# A Nanobody on a Maltosyltransferase Domain, Residue by Residue

Our target is the alpha-1,4-glucan:maltose-1-phosphate maltosyltransferase C-terminal domain-containing protein from Streptomyces, and the stretch shown may be one domain of it.

Target sequence: MRDLHFHHADKDEVIVYSKRSGSNTVLVVANLDPHHTQEATVSLDMPQLGLDWHESVPVCDLLTGETYHWGRANYVRLEPGRRPAHVFSVLRPSTPQIGGSPTT

Starting nanobody, with residues counted straight along the chain: QVQLVESGGGLVQPGGSLRLSCAASRSISSLLLVGWYRQAPGKERESVASHILLIFTYYADSVKGRFTISRDNAKNTVYLQMNSLKPEDTAVYYCTTLDFDTLEQSWGQGTQVTVSS

Folding the sequences together gives this model.
């Protein structure tokens, strides 16, 4: 899939991916276990989001309207039946470009 | 893009029920998100209920246990069953979709729900 990137979570049942299209970036964090709450650390591949490794970026949960600041490592708690997933809009999406890349 | 048409709104007494429908102009089986938002006068638009990746369901705390989202993929239609309605549920209800591939978000025109004695 174009512009689809998977990121790391320290729980096997938690899937994390980002999708970019035009100026839009969405980050999905989902608990695939329908029976157990999962608490995980999400480690983002920051260059794939167009960010430096020590930046943070506002993310807006499209389901609740809540805004968080996410960086390289982020905590989530995903409870089946209450909040099995986050769908975040990343408020500063860009193409991955880390240091000194020429434009022409 | 996706055309969305809501129906089923109206005036209802407290404790009553309504069922909203949202007809989509294309398949809803490939959407990242499909769901219902509402906006009361003077308030921000808020999520009410959504299906995410076809398999996850979200409800706002204010409607949990009273509202049920469902869909009929063959008809490209999403429903919101609203039970035990309260005056606080009075709002314009909007259907929305978020395309998995394009990330385009589409909105319907809205349907008014008024809960009043």
């Amino acid at each position: 899939m174009r512009d689809l990137h998977f990121h790391h979570a320290d729980k096997d049942e938690v899937i994390v991916y980002s999708k970019r299209s035009g100026s839009n970036t969405v980050l999905v964090v989902a608990n695939l276990d329908p029976h157990h709450t999962q608490e995980a650390t999400v480690s983002l591949d920051m260059p794939q989001l167009g960010l430096d490794w020590h930046e943070s970026v506002p993310v807006c949960d499209l389901l609740t309207g809540e805004t968080y600041h996410w960086g390289r490592a982020n905590y989530v708690r995903l409870e089946p039946g209450r909040r099995p997933a986050h769908v975040f809009s990343v408020l500063r999406p860009s193409t991955p470009q880390i240091g000194g890349s020429p434009t022409t | 893009q996706v055309q969305l048409v809501e129906s089923g709104g109206g005036l209802v007494q407290p404790g009553g029920s309504l069922r909203l429908s949202c007809a989509a102009s294309r398949s809803i089986s490939s959407l990242l998100l499909v769901g219902w938002y509402r906006q009361a006068p003077g308030k921000e638009r808020e999520s009410v209920a959504s299906h995410i990746l076809l398999i996850f369901t979200y409800y706002a705390d204010s409607v949990k246990g009273r509202f049920t989202i469902s869909r009929d993929n063959a008809k490209n239609t999403v429903y919101l069953q609203m039970n035990s309605l309260k005056p606080e549920d009075t709002a314009v209800y909007y259907c929305t979709t978020l395309d998995f591939d394009t990330l385009e978000q589409s909105w319907g025109q809205g349907t008014q729900v008024t809960v009043s004695s």

Everything said here about structure and binding comes from calculation, and none of it has been observed in an experiment.

## CDR1, facing V28 and V87

We begin with L32I and V34I in CDR1. In the working design, L32 rests against the target's V28 and V87, while V34 has no steady contact with the target. The pair is predicted to be neutral, so the working design stays as it is. I32 keeps V87 but lets go of V28. That fits a swap between two apolar side chains of equal size.

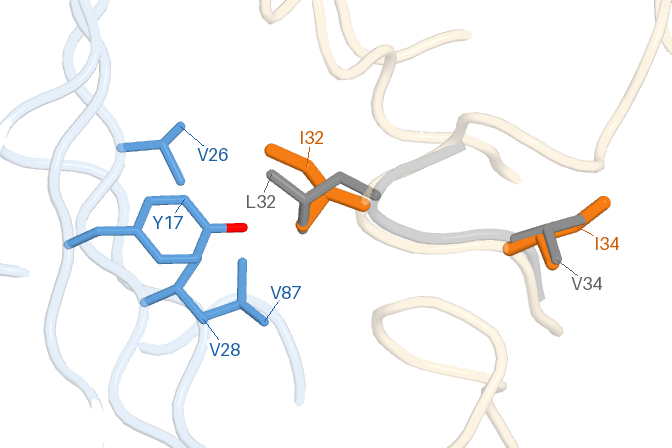
L32I and V34I near the target's Y17, V26, V28 and V87, with old side chains gray, new ones orange and target residues blue. Here and below, any dashes link polar atoms that lie close in one sampled model; the text follows the consensus of the predictions, so the two can differ.

## Around L63, and along the strand from K19 to V26

The next step pairs I52V in CDR2 with L103W in CDR3. I52 sits against the target's L63 and V87; L103 covers a long stretch, K19, R20, S21, N24, T25 and V26. Together the mutations are computed to be strongly unfavorable, and neither is kept. The model finds no placement it can trust, so there are no new contacts to read. Tryptophan's bulk may be too much for leucine's site, but the pair leaves that open.

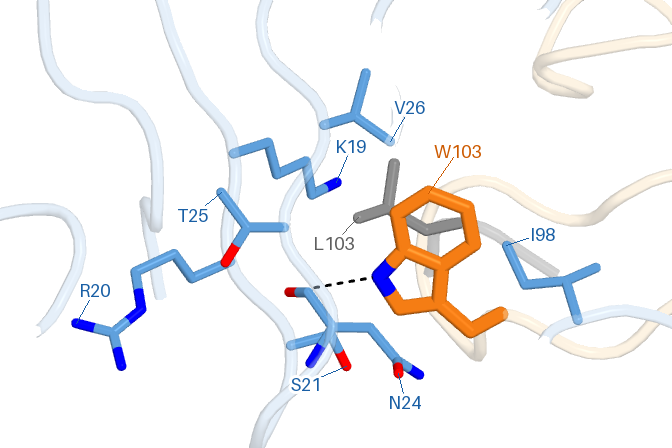
L103W beside the target's K19, R20, S21, N24, T25, V26 and I98.

Now two CDR2 mutations, S50G and Y58R. S50 only grazes the target's L63, while Y58 lies on L63 and T64. This step is expected to hurt, and the working design is unchanged. R58 moves over to the target's P84, and F100 loses its hold on Y17. One plausible reason is charge: the target has its own arginines, R82 and R83, close by.

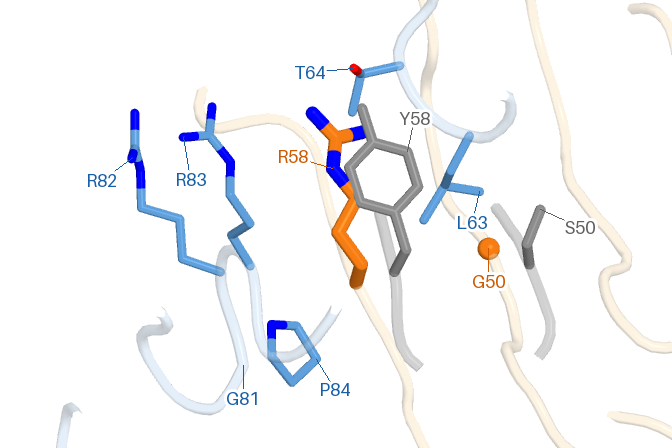
Y58R and S50G beside the target's L63, T64, G81, R82, R83 and P84.

Next come L33Y in CDR1 and L103H in CDR3. L33 brushes the target's L63, and L103 has the long strand contact already described. The pair is predicted to be highly deleterious, and both positions go back to leucine. Again no reliable pose emerges. Histidine is more polar than leucine, which may suit that strand poorly, though L33Y could be equally to blame.

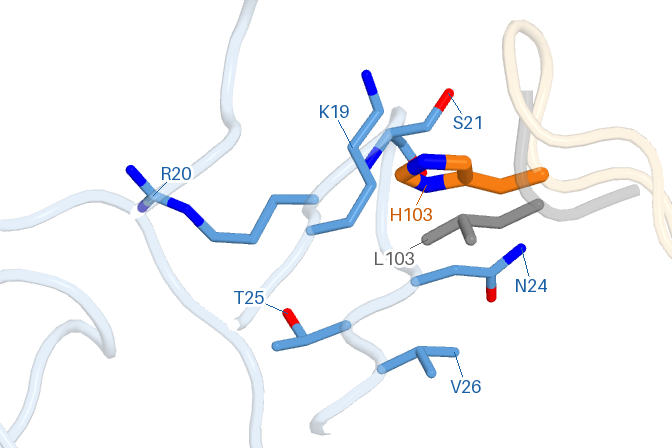
L103H laid onto the earlier design's pose, near the target's K19, R20, S21, N24, T25 and V26.

## The tip of CDR3

Staying in CDR3, we take F100L with D101Y. F100 packs against the target's M1 and Y17, and D101 forms a salt bridge with K19. The change is computed to be unfavorable, so F100 and D101 remain. L100 now only skims Y17 and K19, and Y101 only skims K19 and S21. The likely cost is an aromatic surface and a negative charge facing a lysine, in shares we can't assign.

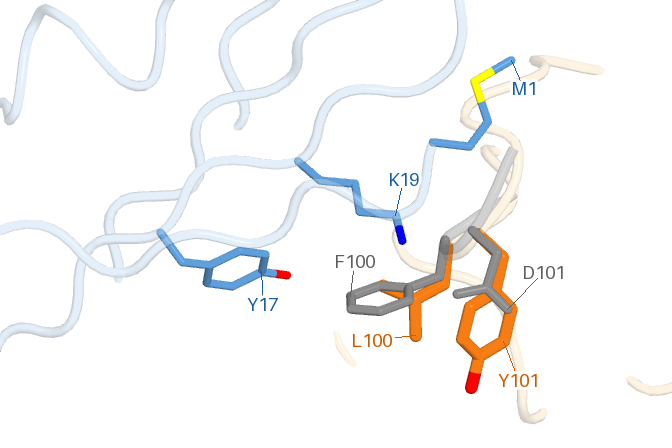
F100L and D101Y beside the target's M1, Y17 and K19.

F100L returns, this time with L103A. The old contacts are F100 on the target's M1 and Y17, and L103 along K19 to V26. This combination is expected to hurt, and it is not carried forward. L100 finds Y17 and K19, but A103 reaches only N24 and V26, and T102 loses its backbone H-bond to the target's S21. Alanine probably offers too little apolar surface here.

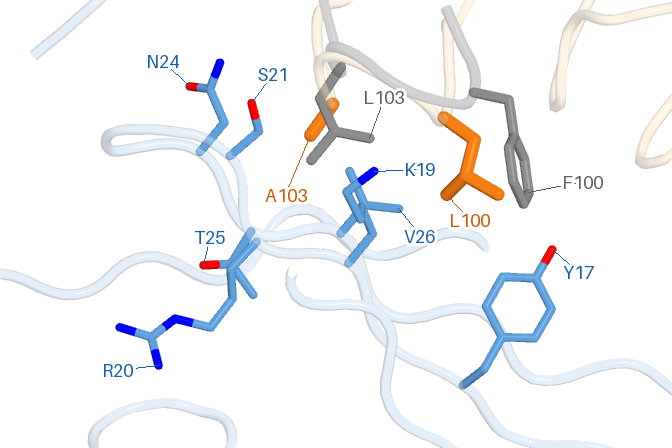
L103A and F100L beside the target's Y17, K19, R20, S21, N24, T25 and V26.

## The CDR2 edge and its CDR3 neighbors

Back in CDR2, the mutations are S50N and Y58S. S50 skims the target's L63; Y58 covers L63 and T64. The step is predicted to be deleterious, and the working design holds. N50 settles on L63, yet S58 has only slight contact with the target's L63, R82 and P84. Serine is small and has no ring, so the loss of tyrosine's broad surface is a reasonable suspect.

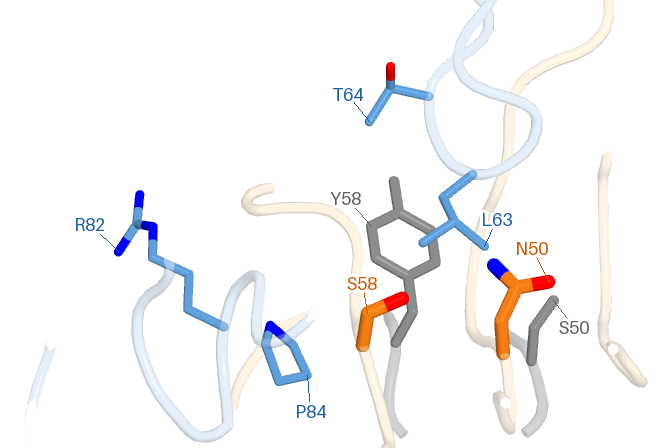
Y58S and S50N beside the target's L63, T64, R82 and P84.

Here Y58D is joined by L103D. Y58 lies on the target's L63 and T64, and L103 on the strand from K19 to V26. The pair is computed to be severely unfavorable, and both original residues stay. No dependable pose comes back. Aspartate at 103 would put a charge where an apolar side chain had been, which probably costs more than nearby K19 and R20 repay.

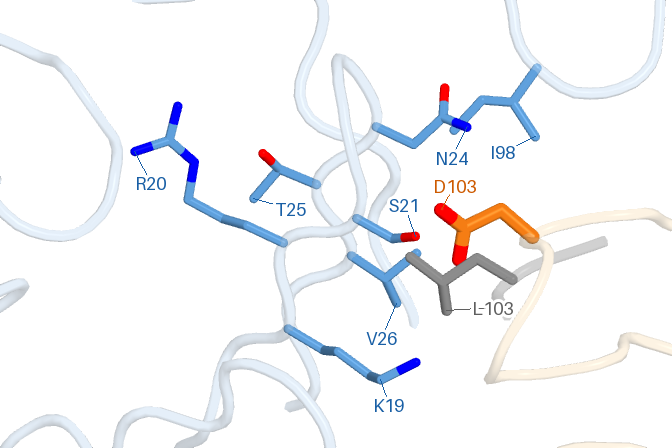
L103D beside the target's K19, R20, S21, N24, T25, V26 and I98.

L53Q and D101N come next. L53, in CDR2, only grazes the target's Y17 and V28, and D101 holds its salt bridge with K19. This step is predicted to be neutral, and the working design is left alone. Q53 gains an H-bond to Y17, while N101 keeps just a light touch on K19 and S21. Perhaps the new polar contact offsets the lost charge pair.

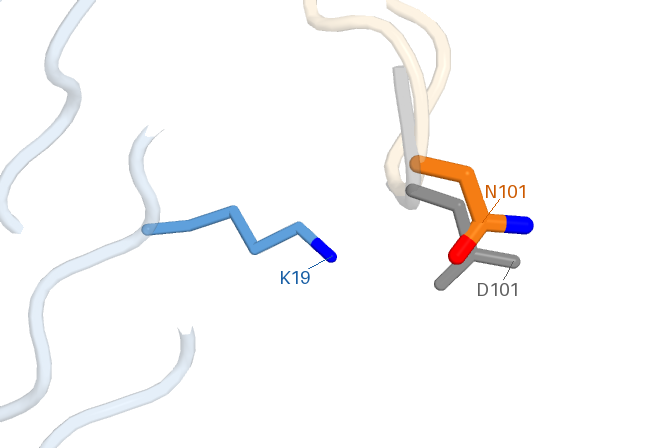
D101N beside the target's K19.

Now I52L with Y58K, both in CDR2. I52 sits on the target's L63 and V87, and Y58 on L63 and T64. The mutations are expected to hurt badly, and neither is taken up. The model gives no pose worth reading. Lysine swaps an aromatic ring for a positive charge near the target's arginines, a likely problem, but the share owed to I52L is unknown.

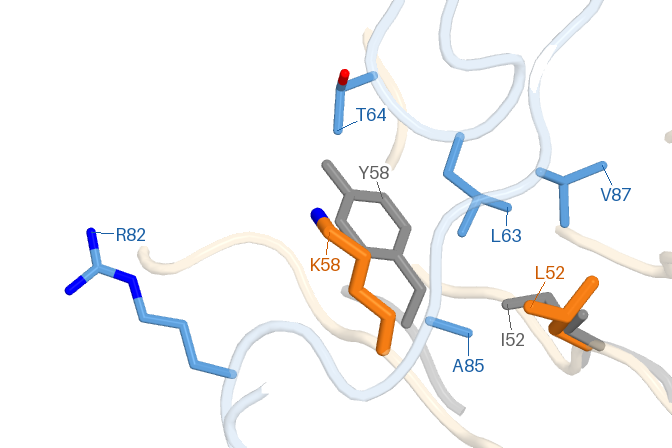
Y58K and I52L beside the target's L63, T64, R82, A85 and V87.

Y58R comes up once more, now with L103Y. Y58's contacts are the target's L63 and T64; L103's run from K19 to V26. The outcome is computed to be strongly unfavorable, so the working design carries on unchanged. With no trustworthy pose, the contacts can't explain it. Tyrosine is bulkier and more polar than leucine, and may fit poorly at 103.

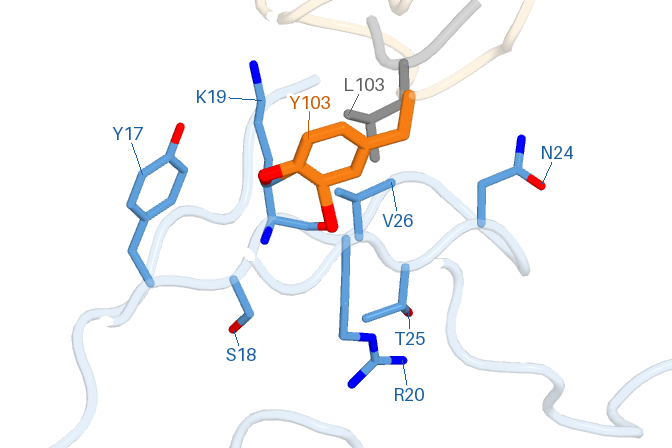
L103Y beside the target's Y17, S18, K19, R20, N24, T25 and V26.

## CDR2 at P84, and the end of CDR3

This step takes F56L in CDR2 and Q105R in CDR3. F56 packs against the target's A30, N31, L32 and P84, whereas Q105 has no steady contact. Together they are predicted to be highly beneficial, and both join the working design. L56 keeps A30 and P84, and R105 just reaches L62. Nearby, Y58 now rests on the target's R83, and Y59 pairs backbone to backbone with R82. A smaller apolar side chain may suit position 56, but the two effects are not separated.

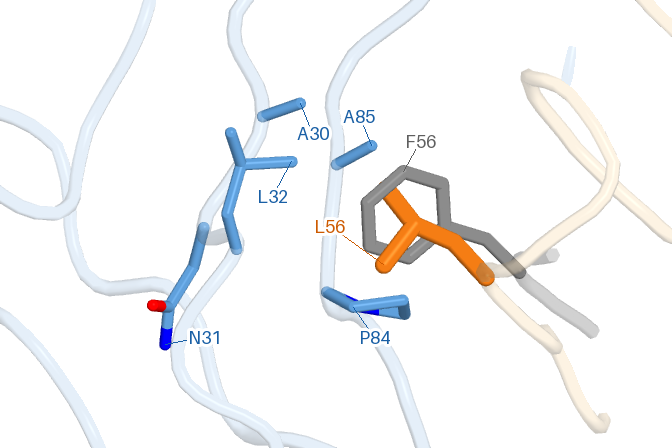
F56L beside the target's A30, N31, L32, P84 and A85.

From this new working design we try Y58N and L103F. Y58 now covers the target's L63, T64 and R83, and L103 keeps its long strand contact. The pair is computed to be markedly unfavorable, and it is dropped. F103 retains nearly everything except T25. N58, however, has only faint contacts, S47 loses its H-bond to the backbone of the target's L63, and the Y59 pairing with R82 goes. Losing the ring at 58 is one likely factor.

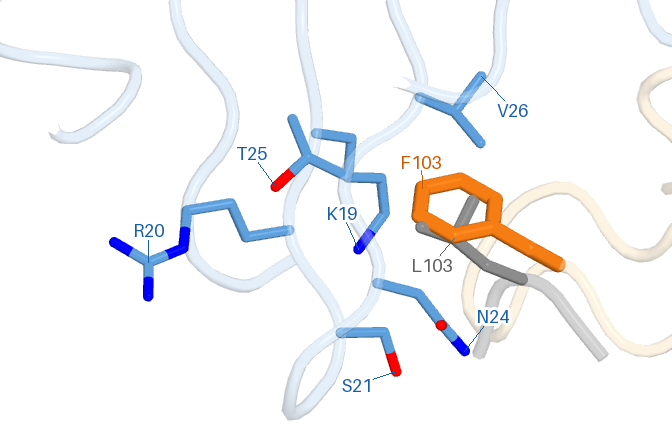
L103F beside the target's K19, R20, S21, N24, T25 and V26.

## The middle of CDR2, and D101 opposite K19

The mutations here are I55F and D101Y. I55 lightly touches the target's L32, and D101 is bridged to K19. They are expected to hurt, and the working design keeps both original residues. F55 does pack on the target's L32, and Y101 turns to M1. Yet Y58 loses R83 and Y59 loses R82. Tyrosine can't replace aspartate's charge, which may be part of the cost.

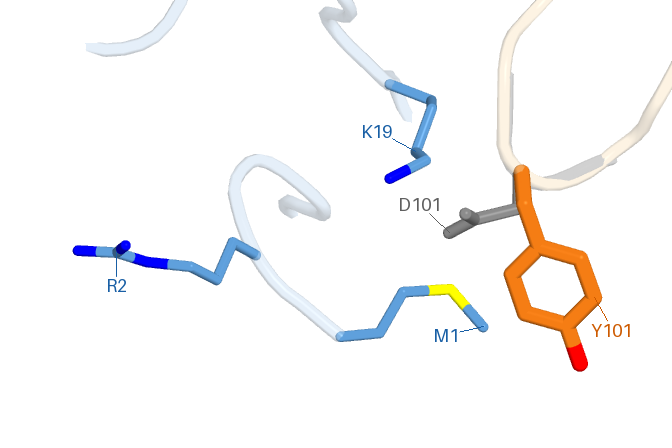
D101Y beside the target's M1, R2 and K19.

L53I and I55A follow, side by side in CDR2. L53 now packs on the target's Y17, and I55 grazes L32. This is predicted to be deleterious, so neither mutation stays. I53 still meets Y17, but A55 touches nothing steadily, and L56, Y58 and Y59 lose their contacts with the target's P84, R83 and R82 respectively. Alanine's small size may leave this stretch poorly supported.

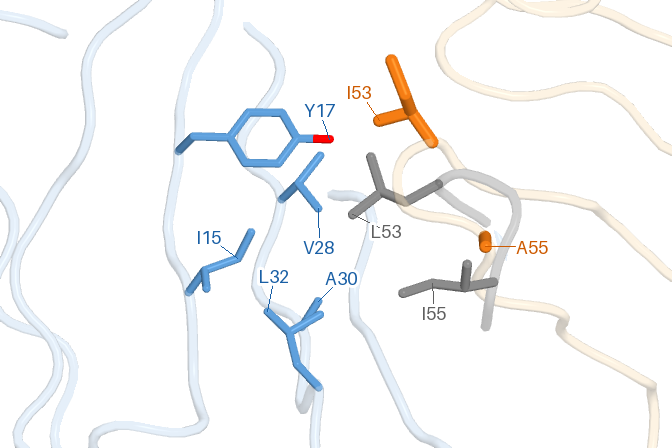
L53I and I55A beside the target's I15, Y17, V28, A30 and L32.

Next, I52K together with D101Y. I52 lies against the target's L63 and V87, and D101 bridges to K19. The step is computed to be severely unfavorable, and the working design is kept. There is no reliable pose to inspect. Lysine's charge is a poor match for the apolar pair L63 and V87, the likeliest reason, though D101Y also removes a charge partner.

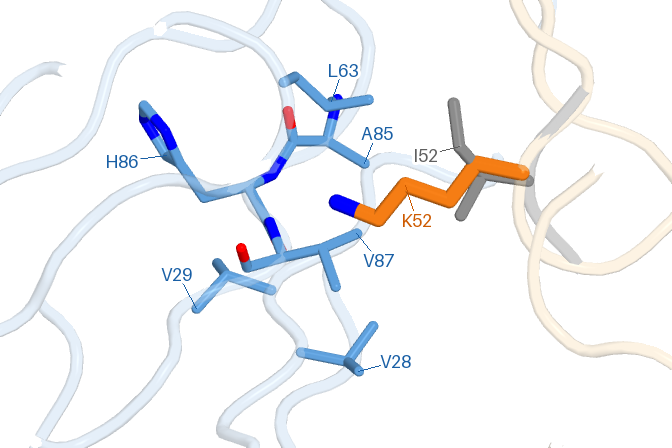
I52K laid onto the earlier design's pose, near the target's V28, V29, L63, A85, H86 and V87.

## CDR1 beside L62 and L63

L33Y reappears, alongside R105M. L33 skims the target's L63, and R105 skims L62. The combination is expected to hurt badly, and both residues revert. Oddly, Y33 now packs on L63 and M105 on L62, so the contacts do not explain the result.

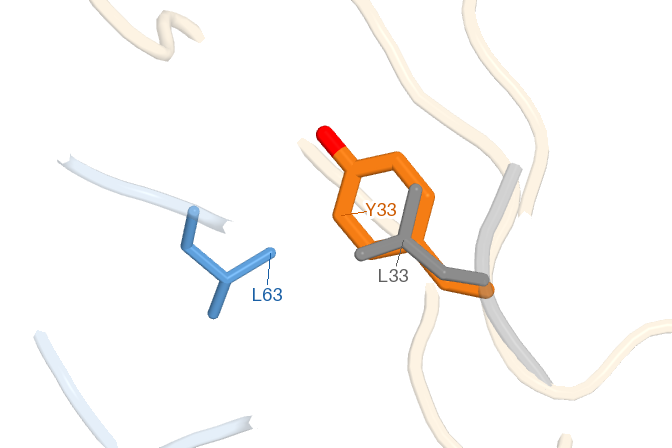
L33Y beside the target's L63.

L33Y also comes with D101A. L33 brushes the target's L63, and D101 has its salt bridge with K19. The pair is predicted to be strongly deleterious and goes no further. Y33 packs on L63 and even H-bonds to the backbone of L62, while A101 barely meets K19 and S21. The missing negative charge may matter, but the contacts alone don't account for so large a loss.

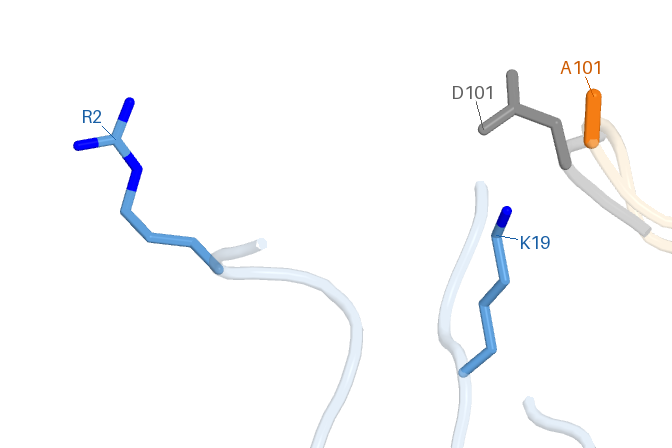
D101A beside the target's R2 and K19.

Now L31F and L33F, both in CDR1. L31 has no steady contact, and L33 only grazes the target's L63. This step is computed to be favorable, and both mutations enter the working design. F31 still touches nothing steadily, but F33 packs on the target's L62, L63 and V87, and Y37 adds an H-bond to the backbone of L63. A large, wholly apolar ring probably suits this greasy patch.

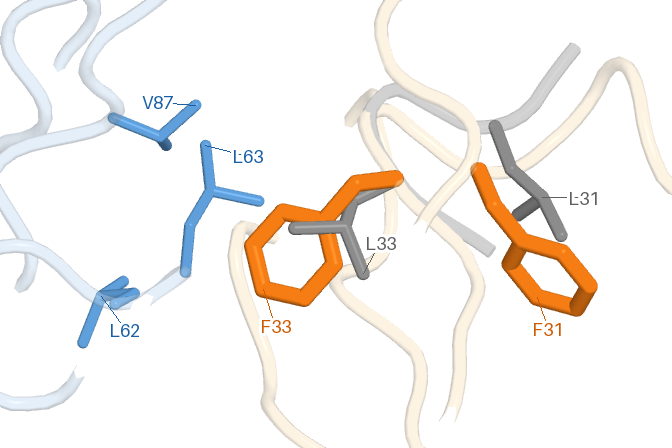
L33F and L31F beside the target's L62, L63 and V87.

The overall best design is this one, carrying L31F, L33F, F56L and Q105R, and it is predicted to bind far better than the start: QVQLVESGGGLVQPGGSLRLSCAASRSISSFLFVGWYRQAPGKERESVASHILLILTYYADSVKGRFTISRDNAKNTVYLQMNSLKPEDTAVYYCTTLDFDTLERSWGQGTQVTVSS

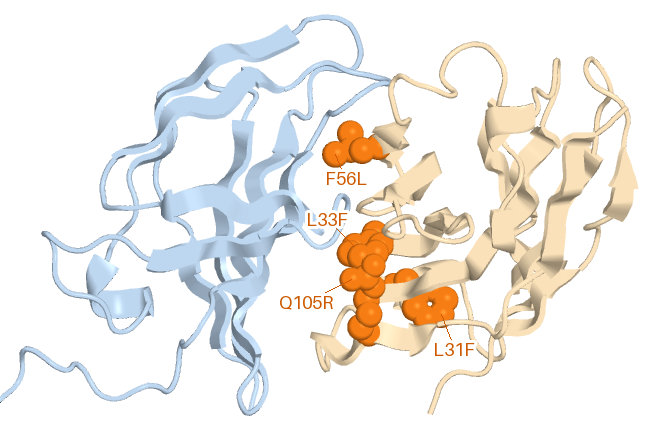
The whole final complex, with the target pale blue, the binder pale orange and the side chains that differ from the start as orange spheres.

## What this target wants from a binder

The predictions favor an apolar center against the target's L62, L63 and V87. Position 33 seems to want phenylalanine; tyrosine fares badly in every pairing, despite good contacts in two of them. Position 52 is best left as isoleucine, since valine, leucine and lysine all come with large losses, each beside a second mutation.

Along the target's strand from K19 to V26, the predictions favor leucine at 103. Alanine, aspartate, histidine and three aromatics all accompany losses, though never alone. At 100, phenylalanine looks better than leucine, with the same caveat.

At the edge near T64 and R83, tyrosine at 58 is favored, and small, polar or charged replacements are best avoided. Leucine at 56 and arginine at 105 arrive together, so their credit is shared; in the final model, R105 H-bonds to the backbone of L62.

Aspartate at 101 is a sensible default opposite K19, but a softer rule. Asparagine is tolerated beside L53Q, and the final model shows D101 making a backbone H-bond to S21 rather than the salt bridge.